A nanobody against an Acidimicrobiaceae thiamine-binding domain protein

The target is a thiamine-binding protein domain-containing protein from an Acidimicrobiaceae bacterium, and the sequence here may be a single domain of it. The site spans one face of a helix, neighbouring strands and adjoining loops. All structures and binding changes below come from a computer model judging predicted interfaces, and none is measured.

Target sequence: MLSRMRIEFTIEPWVEGGHPPYVVAAVSTAEASGLDIDLGPFGTGVEGPADELYRLVPSVLEAAMTAGAERVSLQISWVPDR

Starting nanobody (VHH): EVQLVESGGGVVQPGGSLRLSCAASGSGFRVYIMAWYRQAPGKQRELVALITSRGRIYSADSVKGRFTISRVNAKDTVYLQMNSLRPEDTALYYCYMLVYARGDLIDYWGQGTLVTVSS

Computed backbone of the complex, before any changes:
């Protein structure tokens, strides 16, 4: 059984009250993966098998930066048993 | 197209409870964020509580311990259980949803439901 991971990404600059194109591009890329996505006010989480997440990360980074993001911050963690 | 249908507002005495509900109708969308905002007379609209699709909750300090937000994803429905109501909670309460549809993120707002807390 493949180990599960969670990535959380934050895309800057933040725009209060809006959804900049680089945020939409990143979210759309993650949606196309079919993985479990948790969009929140401070960042977007994606959870799934580690091999799928390792493949998703470069695509999200490229989509965001190409669409005009200035910075993407990532956290990657193993999903705890609980 | 997505429509938000709110219910549950009304008049209640201090210390009372109300439960607000709001459902998104339509098809071909996914709801990421559900929230309740409120606007009291003479004040700016403020966030009351917000819940993500995986259940992460953010609440205003003024309502923590008294109000509980929850959602049922299969029904695209958000609830606000309001307990220990105070006159200061009197406001027009708005449902908010952040929706993903056809490659875009879209904000939807309800028309508001009035909550009045008075003796």

Numbering runs sequentially along each chain rather than by an antibody scheme. At the start, binder Tyr32 and Tyr100 lie against the target helix at Val27 and Glu31. The binder's CDR2 meets the target's acidic Asp36, Asp38 and Glu47 and its Pro41–Phe42 loop, while CDR3 reaches target His19. Target Leu39 receives side chains from both CDR1 and CDR3.

The first candidate combines p.Tyr58Gly in CDR2 with p.Leu98Phe in CDR3 and is a far poorer predicted binder than the start. Binder Tyr58 originally covers target Pro41 and Phe42, and Leu98 rests on target His19. The variant cannot be placed reliably, so either the lost ring or the added bulk could be responsible.

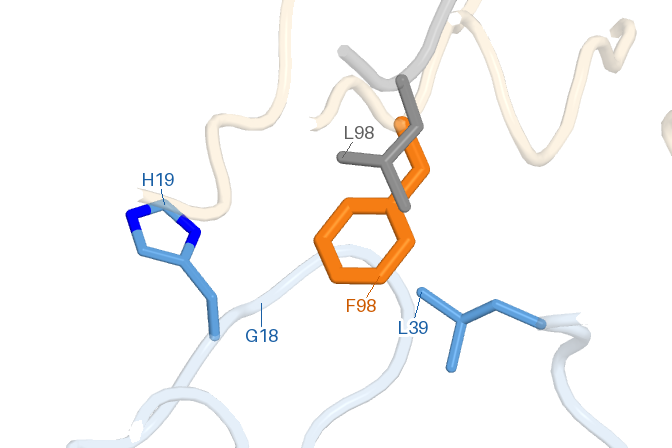
The p.Leu98Phe substitution beside target His19 and Leu39, with the old side chain gray, the new one orange and target residues blue. Here and below, any dashes link polar atoms that lie close in one sampled model; only those that persist from model to model count as bonds in the text.

Next come p.Leu50Asn in CDR2 and p.Gly103Asp and p.Asp104Tyr in CDR3, which together are expected to reduce affinity sharply. In the starting binder, Leu50 lies on target Pro41, the Gly103 backbone hydrogen-bonds to target Ser28, and Asp104 grazes target Val24. No dependable pose shows what replaces these contacts, and the start remains the running best.

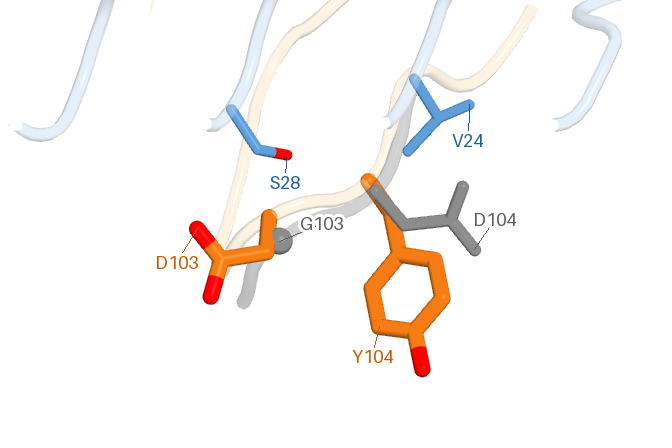
The p.Gly103Asp and p.Asp104Tyr substitutions near target Val24 and Ser28.

Pairing p.Tyr32Asn in CDR1 with p.Ser53Ile in CDR2 is predicted to stabilize the complex, and both are carried forward. Binder Tyr32 contacts target Val27, Glu31, Ile37 and Leu39, whereas Asn32 keeps only Leu39. Binder Ile53 gives up the serine's hydrogen bond to target Asp38, and the Gly103 backbone bond goes too. These losses do not explain the improvement.

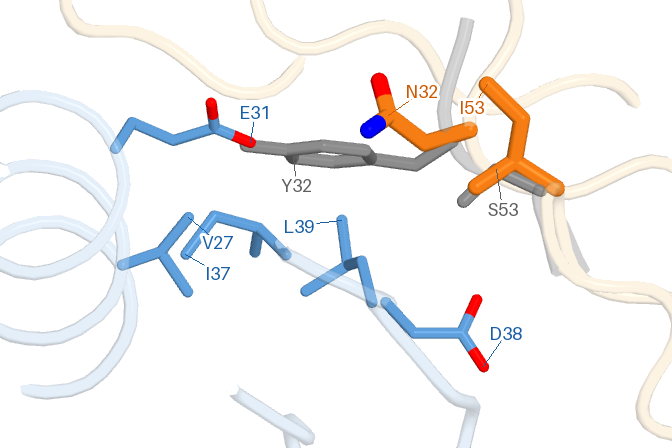
The p.Tyr32Asn and p.Ser53Ile substitutions with target Val27, Glu31, Ile37, Asp38 and Leu39.

On this new running best, p.Ile33Leu in CDR1 gives a poorer predicted binder and is dropped. Binder Ile33 sits against target Leu39 and Gly40, but the leucine finds no consistent partner. Moving a side-chain branch apparently disturbs the fit in this background.

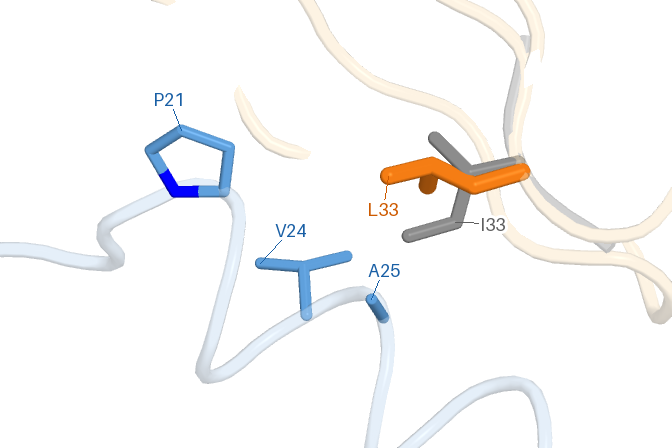
The p.Ile33Leu substitution with target Pro21, Val24 and Ala25, the old binder overlaid on the new pose.

Three CDR3 substitutions, p.Leu98Val, p.Gly103Ser and p.Leu105Lys, are predicted to destabilize the complex severely. Both binder leucines lean on target His19 in the running best, while Gly103 skims the helix. Shortening one leucine and replacing the other with a charge may spoil that packing, although the variant has no trustworthy pose to confirm it.

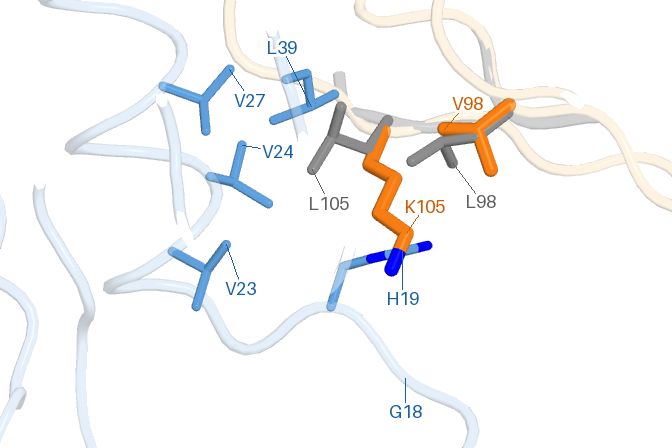
The p.Leu105Lys and p.Leu98Val substitutions near target His19, Val27 and Leu39, the variant overlaid on the earlier design's pose.

With p.Arg54Phe alone in CDR2, affinity is expected to fall steeply. Binder Arg54 forms salt bridges with target Asp36 and Glu47 and a backbone hydrogen bond to Asp38. The phenylalanine variant does not settle convincingly, perhaps because a rigid aromatic ring suits this acidic surface badly.

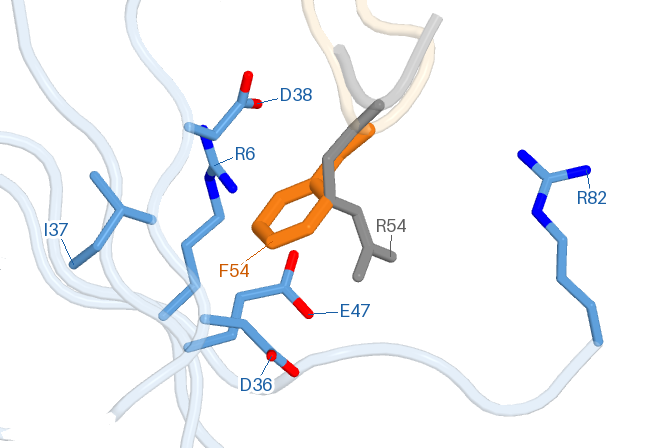
The p.Arg54Phe substitution among target Arg6, Asp36, Asp38 and Glu47.

A candidate carrying p.Tyr100Ser, p.Gly103Ile and p.Asp107Ser in CDR3 is a much poorer predicted binder. Binder Tyr100 spans target Val27, Ser28 and Glu31, Gly103 lies close to the same helix, and Asp107 hydrogen-bonds to target His19. The serines may be too short and the isoleucine too bulky, but the new pose is too uncertain to tell.

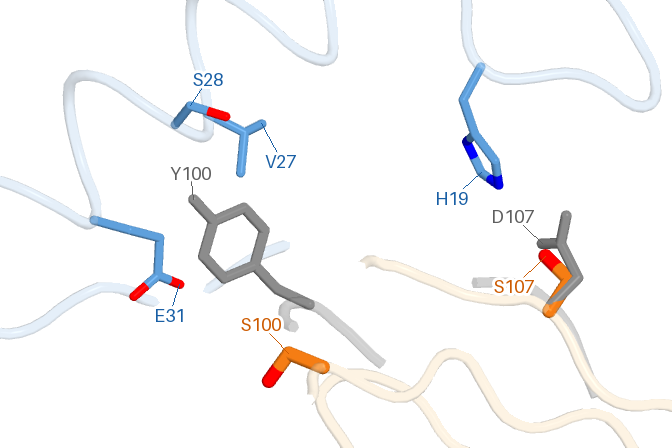
The p.Tyr100Ser and p.Asp107Ser substitutions with target His19, Val27, Ser28 and Glu31, the variant overlaid on the earlier design's pose.

In CDR1, p.Arg30Lys with p.Asn32Met leaves predicted affinity about the same, so the running best stands. Binder Lys30 preserves the salt bridge to target Glu31, and Met32 reaches Glu31 as well as Leu39. Gains and losses elsewhere may cancel: target Ser28, for example, regains its hydrogen bond with binder Gly103 but loses the one with Tyr100.

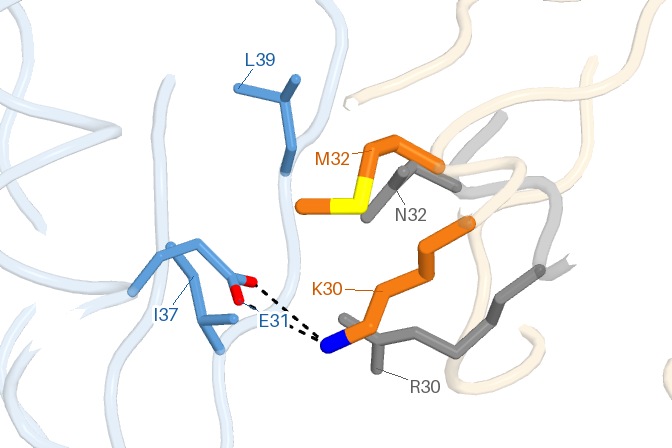
The p.Asn32Met and p.Arg30Lys substitutions beside target Glu31, Ile37 and Leu39.

Together, p.Val31Ile and p.Ile33Leu in CDR1 and p.Tyr100Phe in CDR3 are expected to enhance affinity, and all three enter the running best. Binder Val31 has no lasting contact, whereas Ile31 reaches target Glu31, Ile37 and Leu39. Binder Leu33 now covers target Leu39, Gly40 and Pro41, and Phe100 keeps the helix packing without the hydrogen bond to Ser28.

The added nonpolar contact may outweigh the salt bridges lost from binder Arg30 to target Glu31 and from binder Arg56 to target Glu8, though no one substitution can take the credit. Since p.Ile33Leu is unfavorable alone, its fit seems to depend on its companions.

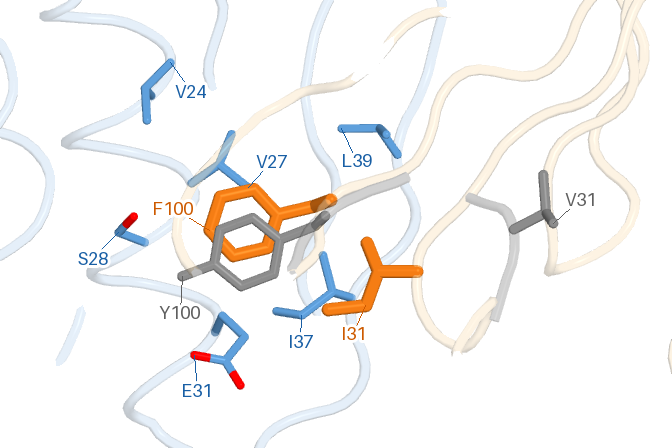
The p.Tyr100Phe and p.Val31Ile substitutions against target Val27, Ser28, Glu31, Ile37 and Leu39.

The single CDR2 substitution p.Leu50Ser yields a better predicted binder and is kept. Serine still touches target Pro41 as leucine does, while binder Tyr58 loses Pro41 and Ile31 loses target Glu31. A smaller residue may let the target loop sit more comfortably, but the contacts give no clear reason.

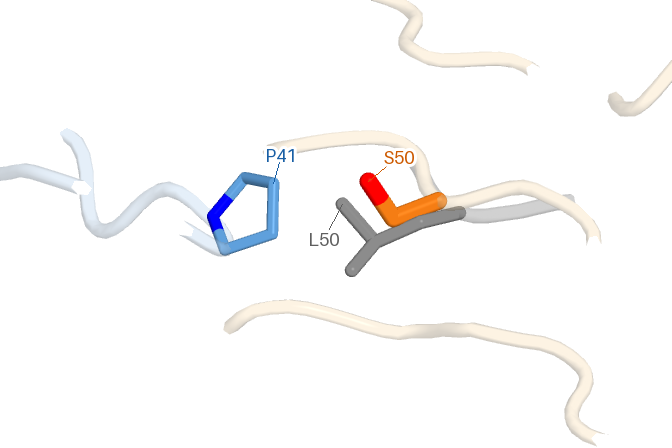
The p.Leu50Ser substitution next to target Pro41.

Combining p.Ile31Trp and p.Asn32Phe in CDR1 with p.Tyr58Ile in CDR2 is predicted to destabilize the complex greatly. Binder Trp31 loses the isoleucine's hold on target Ile37 and Leu39, and Phe32 takes up Leu39 as Leu33 leaves it. Binder Ile58 keeps target Phe42 and adds Pro41. The two large CDR1 rings may disrupt the packing around Leu39, although the loss of Tyr58 could also contribute.

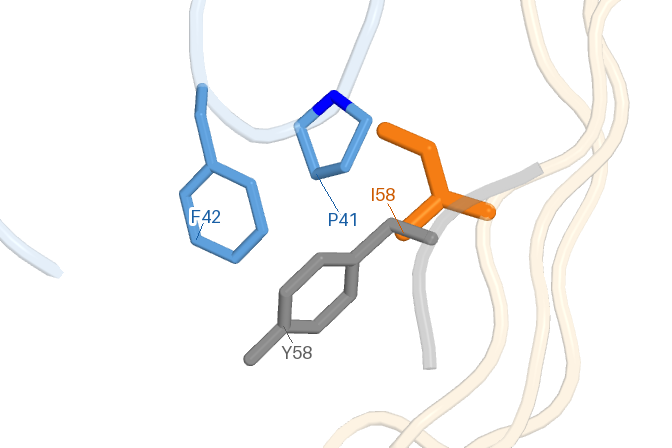
The p.Tyr58Ile substitution beside target Pro41 and Phe42.

By itself, p.Thr52Val in CDR2 is expected to reduce affinity. Valine has nearly the shape of threonine and still rests on target Asp38, but it cannot donate the hydrogen bond. The comparison suggests that the hydroxyl matters here, and binder Thr52 stays.

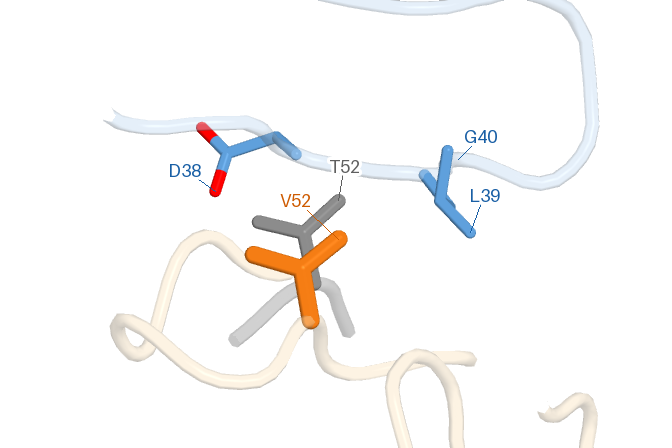
The p.Thr52Val substitution with target Asp38, Leu39 and Gly40.

Also in CDR2, p.Ser50Phe with p.Tyr58Met makes a far poorer predicted binder. Binder Phe50 extends from target Pro41 to Phe42, but Met58 loses the tyrosine's contact with Phe42, and Leu33 comes off target Leu39. Bulk at position 50 may displace its neighbours, which would fit the earlier gain from serine, but the two effects are not separated.

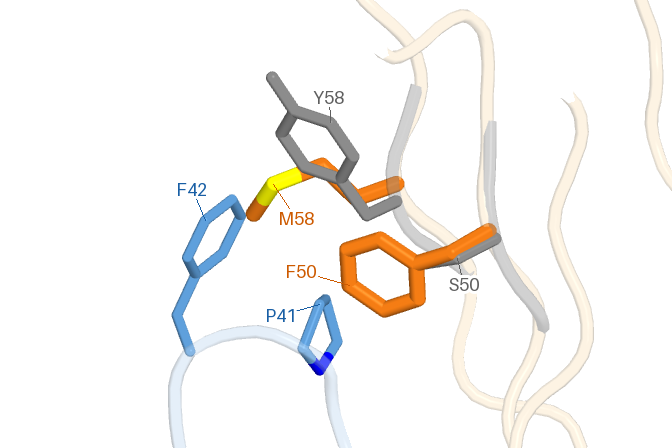
The p.Ser50Phe and p.Tyr58Met substitutions at target Pro41 and Phe42.

When p.Leu33Val in CDR1 accompanies p.Gly103Ile in CDR3, predicted affinity drops a long way. In the running best, binder Leu33 spans target Leu39 to Pro41, and Gly103 only brushes target Val24 and Ser28. Valine may fall short or isoleucine may strain the loop, and no reliable pose distinguishes the two.

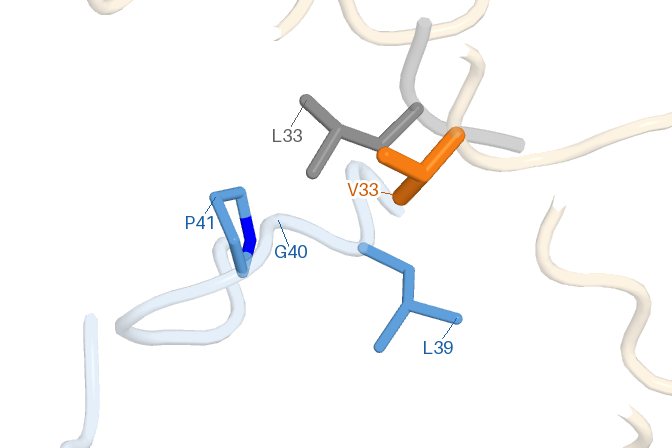
The p.Leu33Val substitution near target Leu39, Gly40 and Pro41.

The CDR3 pair p.Gly103Arg and p.Leu105Phe is predicted to leave the complex about as stable as before and is not adopted. Binder Phe105 keeps the leucine's contacts with target His19 and Leu39 and adds Val23, Val24 and Val27, while Arg103 makes only glancing contact with the helix. The wider packing brings no evident net gain, and glycine is apparently not essential at 103.

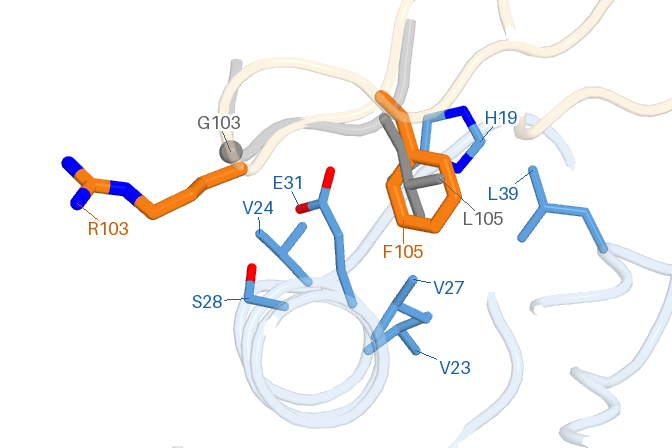
The p.Leu105Phe and p.Gly103Arg substitutions with target His19, Val23, Val24, Val27, Ser28 and Leu39.

Introducing p.Ile31Thr in CDR1 and p.Arg54Met in CDR2 is expected to enhance affinity, and both are kept. Binder Thr31 retains the packing against target Ile37 and Leu39 and adds a hydrogen bond to the Ile37 backbone. Binder Met54 forfeits the arginine's salt bridges but lies along target Asp36, Asp38 and Glu47 and preserves the backbone bond to Asp38. Either substitution could drive the gain. Positive charge at 54 is dispensable in this setting, so the earlier trouble with phenylalanine may reflect its shape.

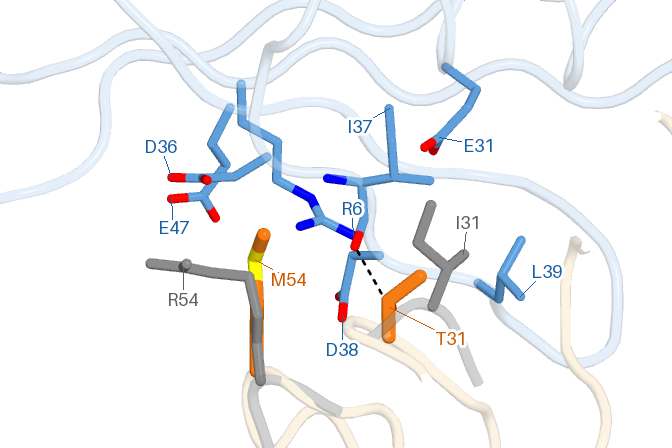
The p.Arg54Met and p.Ile31Thr substitutions with target Asp36, Ile37, Asp38, Leu39 and Glu47.

This candidate is the best overall, a far better predicted binder than the start, with a confidently modelled interface. It carries p.Val31Thr, p.Tyr32Asn, p.Ile33Leu, p.Leu50Ser, p.Ser53Ile, p.Arg54Met and p.Tyr100Phe.

Final sequence: EVQLVESGGGVVQPGGSLRLSCAASGSGFRTNLMAWYRQAPGKQRELVASITIMGRIYSADSVKGRFTISRVNAKDTVYLQMNSLRPEDTALYYCYMLVFARGDLIDYWGQGTLVTVSS

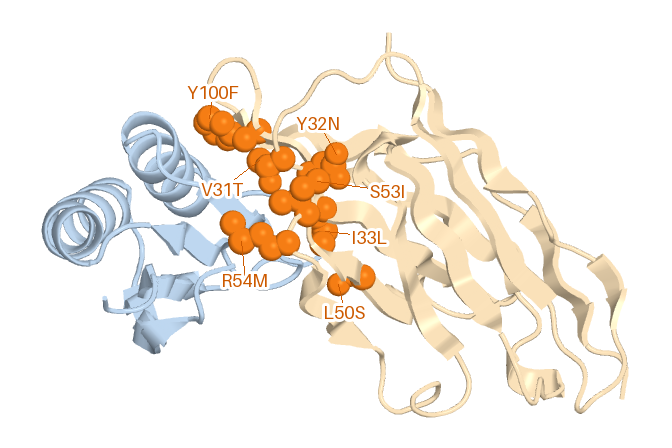
The whole final complex, with the target pale blue, the binder pale orange and side chains that differ from the start as orange spheres.

The predictions favor a binder that combines hydrogen bonds and moderately sized side chains along target Ile37 to Pro41. Binder Thr52 supplies a hydroxyl to target Asp38, supported by backbone bonds from positions 53 and 54, and position 54 suits a flexible chain such as methionine or arginine. Binder Thr31 and Leu33 gather around target Leu39, though both are favored only as parts of combinations.

Around this core, the preferred model has a small serine at binder position 50, with Tyr58 on target Phe42 and framework Leu47 on Pro41 and Phe42. An aromatic ring at binder position 100 covers the helix without needing a hydroxyl, and Leu98, Leu105 and Asp107 surround target His19. The predictions argue most directly against valine at 52 and phenylalanine at 54. Less certainly, because the substitutions come in groups, they disfavor large rings at 31 and 50, replacing Tyr58, and trimming the CDR3 side chains that face His19 and the helix.